Mutating a minibinder against the BRCT domain of an RNA polymerase II phosphatase

The target is the BRCT domain of the RNA polymerase II subunit A C-terminal domain phosphatase from Schizosaccharomyces pombe: MKQKVLKGCRLLFSGVIPLGVDVLSSDIAKWAMSFGAEVVLDFSVPPTHLIAAKIRTEKVKKAVSMGNIKVVKLNWLTESLSQWKRLPESDYLL

The starting design is a 90-residue minibinder: NPSSSSAARAARIAELRGRLRLTQPLLGQFARQRRAVMRMLETGENGLDDLEDSTDAELERLIREYARDMKTASDLIEQLKNELKAVLAQ

Computed backbone of the complex, before any changes:
Amino acid sequence: MKQKVLKGCRLLFSGVIPLGVDVLSSDIAKWAMSFGAEVVLDFSVPPTHLIAAKIRTEKVKKAVSMGNIKVVKLNWLTESLSQWKRLPESDYLL
Amino acid sequence: NPSSSSAARAARIAELRGRLRLTQPLLGQFARQRRAVMRMLETGENGLDDLEDSTDAELERLIREYARDMKTASDLIEQLKNELKAVLAQ
């Protein structure tokens, strides 16, 4: 049996989901949720992680100002799930 | 039930098949996203959220990062297929 490696994580995406695509039905979101993550659509459900493509965005500014949100590259998610292990976010900071 | 002692094997097969089903589309998704970023670099047309003011350097970095994610997904797919083949041969 495999562990739920992202249990307790709430993921917000920036620069990852194509325009017009339903975030919760996207392949990346379904993959993350299969490992126990929640996917959130905005900051009203405070994320634990912002999965961001670049630093210079309003989402990154807001995440930094709120505090307690890890701002990481998509590679953190991809590599963590490929290894079935929550990898250290500090290795994937923007 | 001897099938129950095989229940762990059956659960592992189901899990590996489920992971393959979830993982296989990601290779195509990352490839499409990489192509979308390449299009932005070449023409300025944006097809992804939150990227509307990206510099050429940021876009070039994203193209490389998606290529890395494609390789990660491809390697994972191959690993899962090999693990499934091994379990089925038991």

The binder meets the target with two helices and the loop between them. Helix 1 lies against a largely hydrophobic surface that includes target Ile28, Trp31 and Trp84. The acidic loop follows the target backbone from Gly15 to Leu19, near the positive charges of target Lys54, Arg56 and Lys59. Helix 2 reaches target Ala53, Leu74 and Asn75.

All the structures and binding effects here are computed, and none has been measured. Each design is made from the best one so far, which I call the template. Mutations are always in the binder, and target residues are labelled as such.

1. Note on D50K: predicted affinity stays about where it is. In the binder loop, Asp50 hydrogen-bonds to target Ser14 and forms a salt bridge with target Lys59. Lysine gives these up and rests against target Leu19. Reversing a charge beside a lysine looks costly, so the result suggests that this salt bridge is dispensable or that new contacts compensate. The starting design remains the template.

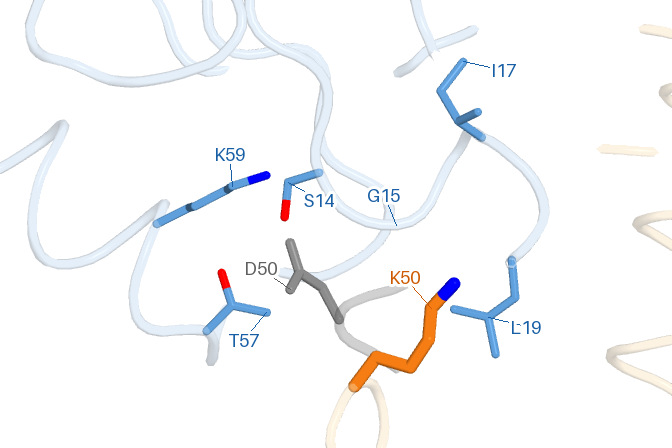
D50K near target Ser14, Leu19 and Lys59, with the old side chain gray, the new one orange and target residues blue. Throughout, dashed lines are the polar contacts of just the one model drawn; a bond that most other predictions lack is treated as absent in the text.

2. By the model's reckoning, the G47L, E65M, L76A variant is a stronger binder than the template. Loop residue 47 keeps its backbone hydrogen bond to target Leu19. On helix 2, Met65 lies against target Lys73, which glutamate only grazes, while Ala76 loses leucine's contact with target Ser82. On helix 1, Arg19 gains a hydrogen bond to the backbone of target Ser82, and Leu22 meets target Trp31. No single mutation can take the credit, and all three go into the new template.

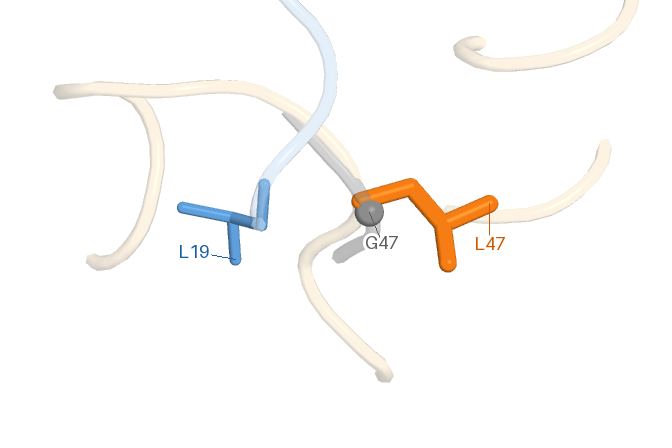
G47L beside target Leu19.

3. Should the binder carry D50Y and E58Q, its affinity is expected to fall sharply. In the template, Asp50 pairs with target Lys59, and Glu58 on helix 2 pairs with target Lys54 and Arg56. The mutant cannot be placed reliably on the target, so there are no new contacts to read. Removing both acids from a basic patch may be responsible, as may the bulk of tyrosine. Neither mutation is kept.

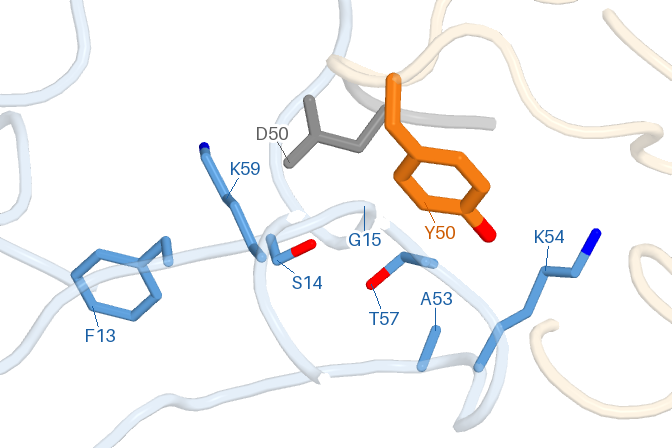
D50Y with target Ser14, Lys54 and Lys59.

4. Flagging P25K: probably much tighter than the template, going by the prediction. Proline and lysine both touch target Trp31 from helix 1, and binder Arg32 gains a salt bridge to target Asp27. Proline lacks the backbone NH that a helix uses for hydrogen bonding, so the likely benefit is a better-formed helix rather than anything special about lysine. This becomes the template.

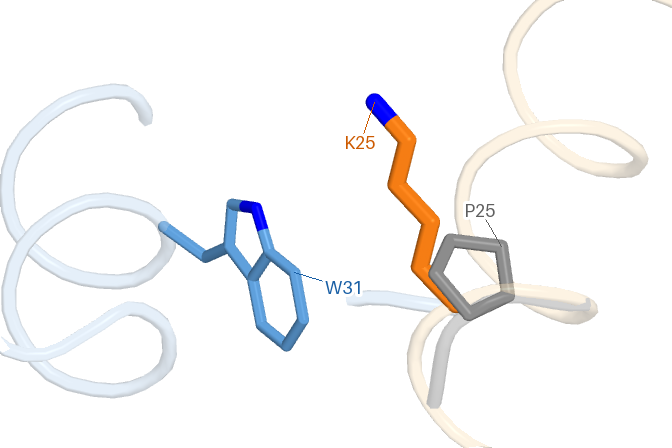
P25K beside target Trp31.

5. For E15K with D49V, the computed consequence is that binding holds. Residue 15 on helix 1 leans on target Trp84 with either charge. In the loop, valine loses aspartate's salt bridge to target Lys59 and its side-chain hydrogen bonds, but keeps the backbone pairing with target Gly15 and Ile17 and adds contact with target Leu19. The main chain may be what matters most here. The template is unchanged.

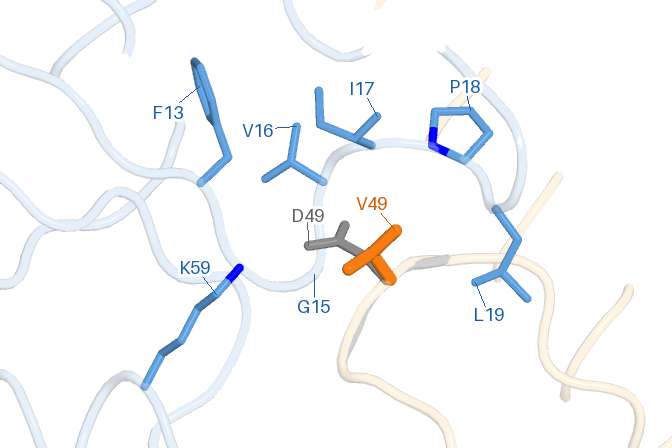
D49V with target Gly15, Ile17, Leu19 and Lys59.

6. Note on L47F, D50Y and D53Q: together these loop mutations greatly weaken predicted affinity. Phe47 keeps the backbone bond to target Leu19. Tyr50 leaves target Ser14 and Lys59 for target Gly15, Ala53 and Lys54, and residue 53 loses its backbone hydrogen bond to target Arg56. Tyr50 now features in two large losses, though never alone. Since lysine is tolerated there, a ring that rearranges the loop is a better guess than lost charge. The mutations are dropped.

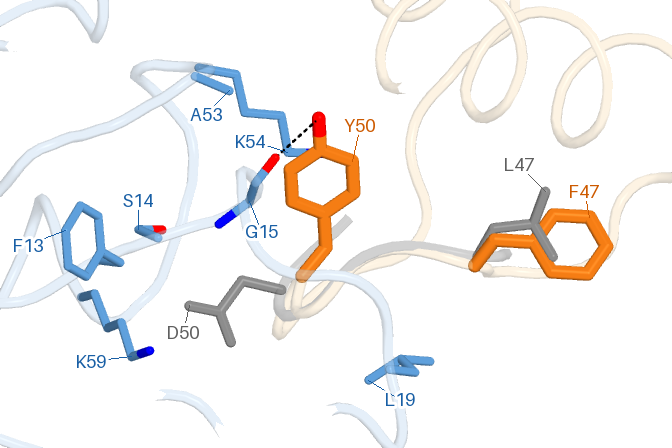
D50Y and L47F with target Gly15, Leu19, Ala53, Lys54 and Lys59.

7. By the model's reckoning, the K25P, L47G, M65E variant is a far weaker binder than the template. These reversions leave only L76A from the earlier gains. Pro25 still touches target Trp31 and Gly47 still bonds to target Leu19, while Glu65 makes no lasting contact. Binder Arg19 lets go of target Ser82 and Gln83, and Leu22 loses target Trp31. That fits proline disturbing helix 1, although the other reversions may contribute. The template stays.

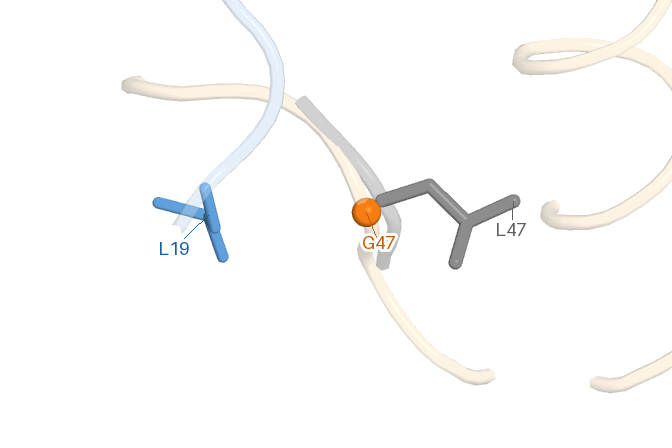
L47G beside target Leu19.

8. Should the binder carry L26I, its modelled affinity holds steady. Leu26 on helix 1 sits among target Trp31, Thr78, Leu81 and Ser82. Isoleucine, which branches closer to the backbone, keeps all but target Leu81. A hydrophobic side chain of the same size seems to be enough, and the template keeps leucine.

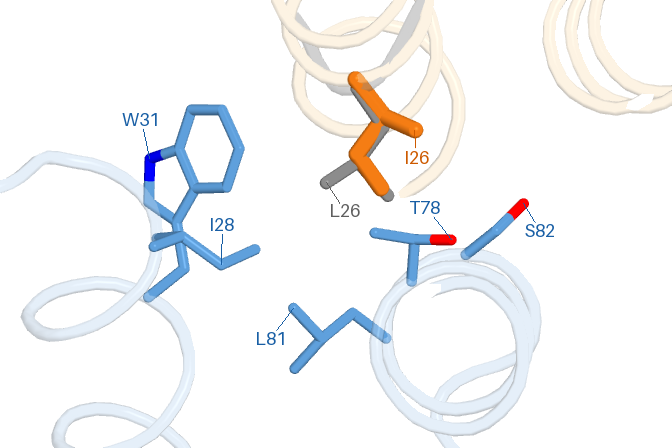
L26I among target Trp31, Thr78, Leu81 and Ser82.

9. Flagging F30H with V37N: predicted to be slightly tighter than the template. Both are on helix 1. Histidine covers target Leu74, Asn75 and Thr78 as phenylalanine does, and adds a hydrogen bond to that threonine. A polar ring plausibly suits this partly polar patch. Residue 37 has no stable contact in either form, but an indirect effect cannot be excluded. Both mutations enter the template.

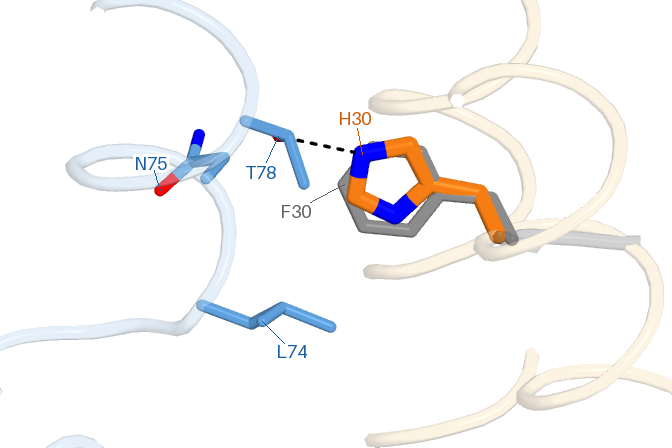
F30H with target Leu74, Asn75 and Thr78.

10. With L22M and E58D, the predicted result is that binding holds. On helix 1, flexible methionine fills leucine's place against target Trp31, Phe35 and Leu81. The shorter acid at 58 keeps the salt bridge to target Lys54 but loses target Arg56. Each mutation preserves the character of its position, which may explain the even result. Neither is carried forward.

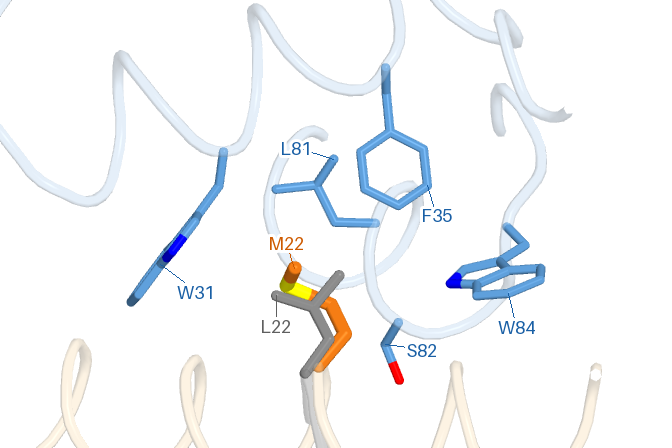
L22M with target Trp31, Phe35 and Leu81.

11. Note on L48M with E58D: computed affinity is left much as it is. In the loop, Leu48 touches target Gly15 and Pro18, whereas methionine lies along target Val16, Ile17 and Pro18. Asp58 again pairs only with target Lys54. One nonpolar contact appears to stand in for another, and the template stays.

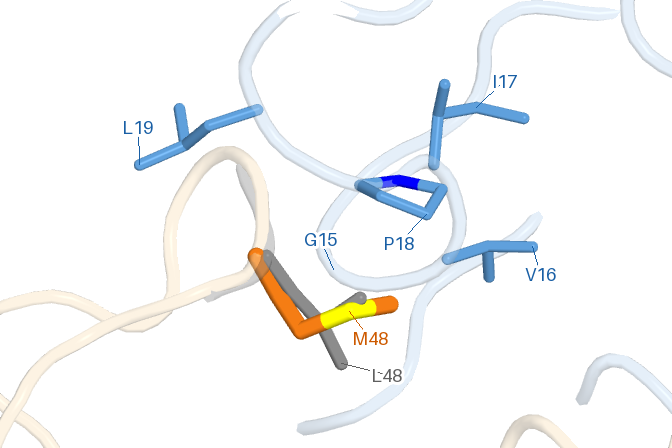
L48M along target Gly15 to Leu19.

12. By the model's reckoning, the L47G, R61Y variant is about as good a binder as the template. Residue 47 bonds to target Leu19 through its backbone, which glycine can do too. On helix 2, neither arginine nor tyrosine at 61 holds a contact. This suggests that the Leu47 side chain is not the main factor in designs 2 and 7. The template is unchanged.

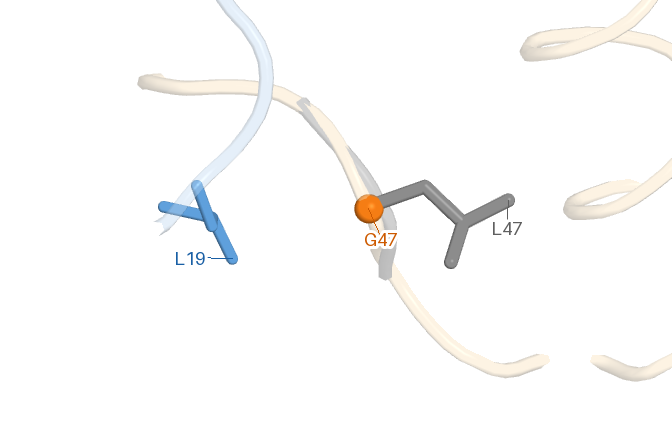
L47G next to target Leu19.

13. Should the binder carry Q33N, its affinity is expected to stay level. Gln33 on helix 1 hydrogen-bonds to the backbone of target Val16 and touches target Leu74. Asparagine, one carbon shorter, only brushes them. Contacts gained elsewhere, including a salt bridge from binder Asp53 to target Lys54, may offset the loss. The template keeps glutamine.

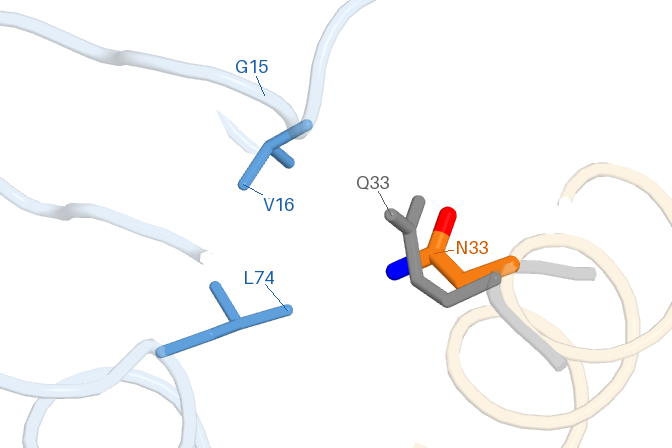
Q33N with target Gly15, Val16 and Leu74.

14. Flagging K25V: probably indistinguishable from the template in predicted binding. Valine touches target Trp31 as lysine does, and the salt bridge from binder Arg32 to target Asp27 disappears at no evident cost. Neither lysine's charge nor its length seems necessary, which supports proline removal as the explanation for design 4. Lys25 stays.

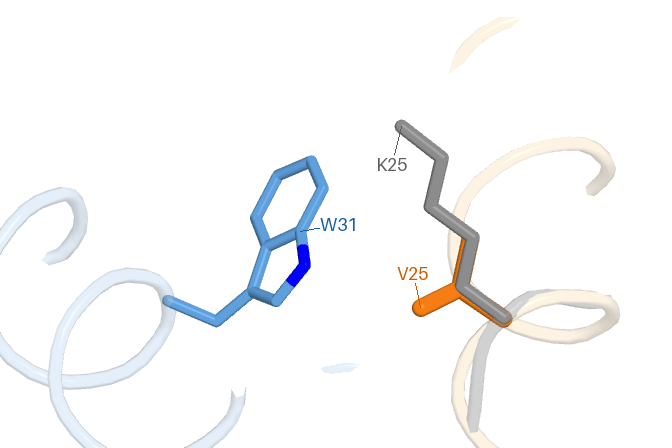
K25V beside target Trp31.

15. For E58D on its own, the modelled consequence is that binding holds. This time aspartate reaches both target Lys54 and Arg56, as glutamate does, while binder Arg61 comes near the like charge of target Arg56. The long, flexible target side chains can probably adjust to either acid. The template keeps Glu58.

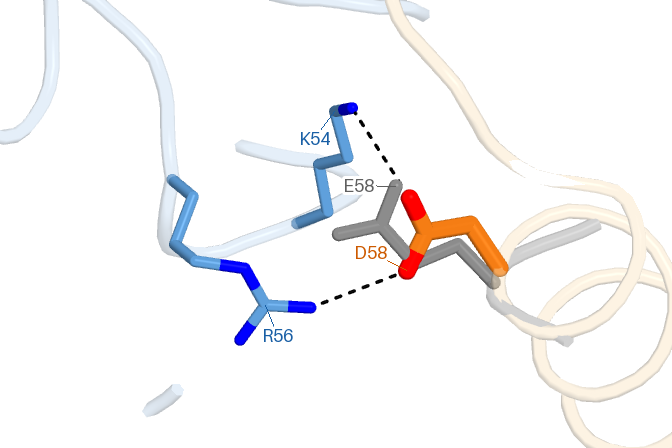
E58D with target Lys54 and Arg56.

16. Note on L26I, H30L and E60R: predicted affinity is essentially unchanged. Ile26 keeps leucine's neighbours, and residue 60 on helix 2 has no settled contact before or after. Leu30 loses histidine's hydrogen bond and only skims target Leu74 and Thr78. New contacts, such as binder Gln29 against target Trp31, may compensate, but the hydrogen bond evidently is not essential. The template stays.

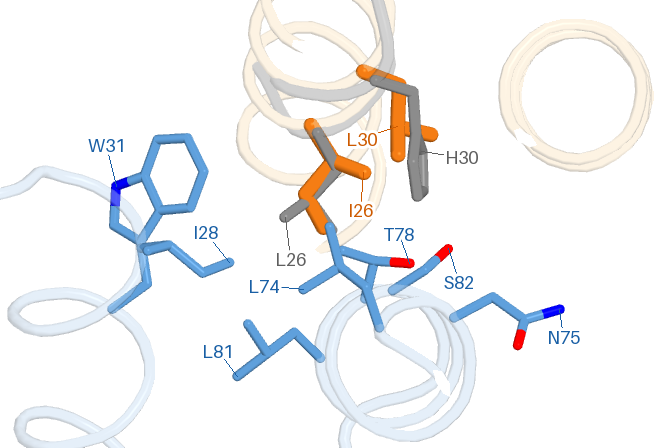
L26I and H30L with target Trp31, Leu74, Thr78 and Leu81.

17. By the model's reckoning, the K25M variant binds about as well as the template. Methionine offers target Trp31 a long, uncharged side chain and keeps the contact, while binder Glu58 loses its bridge to target Arg56. Lysine, valine and methionine thus look interchangeable here, and Lys25 is retained.

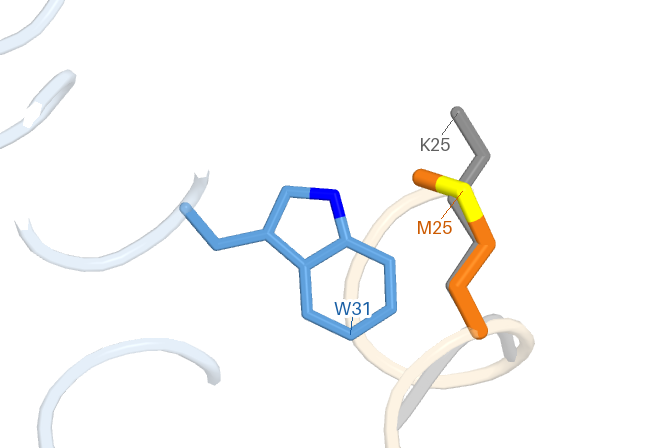
K25M beside target Trp31.

18. Should the binder carry H30F and M38Q, its predicted affinity falls slightly. Phenylalanine still covers target Leu74, Asn75 and Thr78 but cannot hydrogen-bond to the threonine. Residue 38 on helix 1 has no persistent contact either way. This mirrors design 9 and points to a small advantage for histidine over phenylalanine, although both comparisons include a second mutation. Neither change is kept.

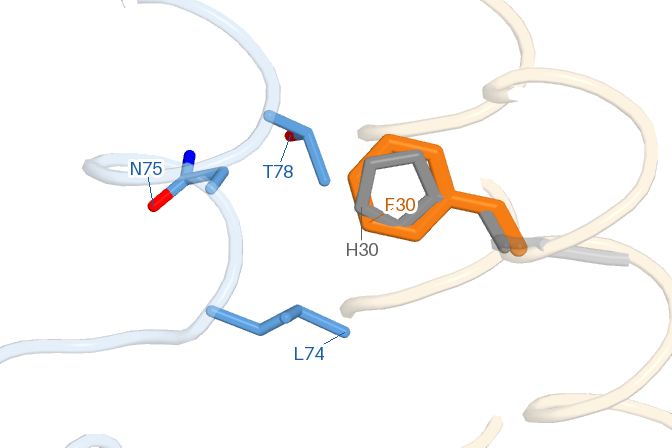
H30F with target Leu74, Asn75 and Thr78.

The best overall is design 9, which carries P25K, F30H, V37N, G47L, E65M and L76A. It is predicted to bind far better than the starting design, and its interface is modelled with confidence.

Its sequence is: NPSSSSAARAARIAELRGRLRLTQKLLGQHARQRRANMRMLETGENLLDDLEDSTDAELERLIRMYARDMKTASDAIEQLKNELKAVLAQ

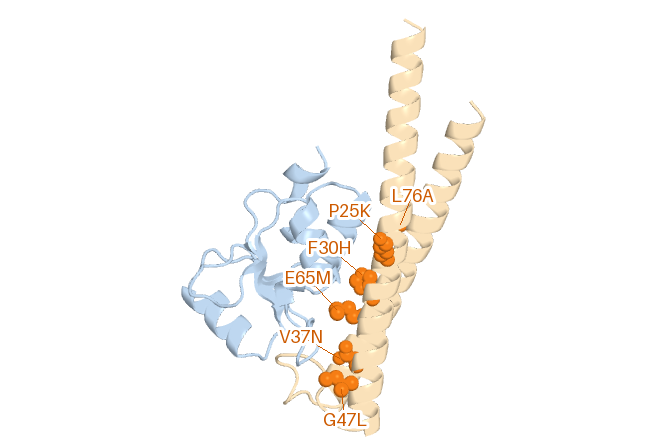
The final complex, with the target pale blue, the binder pale orange and the side chains that differ from the start as orange spheres.

So what does this target want? The predictions favor an uninterrupted helix 1 across target Trp31, Phe35 and Leu81, with medium-sized hydrophobic side chains facing them: leucine or methionine at binder position 22, and leucine or isoleucine at 26. Position 25 accepts lysine, valine or methionine, and replacing its proline is the one large gain traced to a single mutation. At 30, histidine facing target Thr78 appears slightly preferable to phenylalanine, although a design with leucine there also holds level.

In the loop, the favored designs keep the backbones of binder residues 47 and 49 paired with target Gly15, Ile17 and Leu19, with considerable freedom in those side chains. Asp50 and either acid at 58 complement the target's basic patch, though individual salt bridges can be lost without a predicted penalty. The things to avoid are proline at 25 and, less certainly because it never appears alone, tyrosine at 50.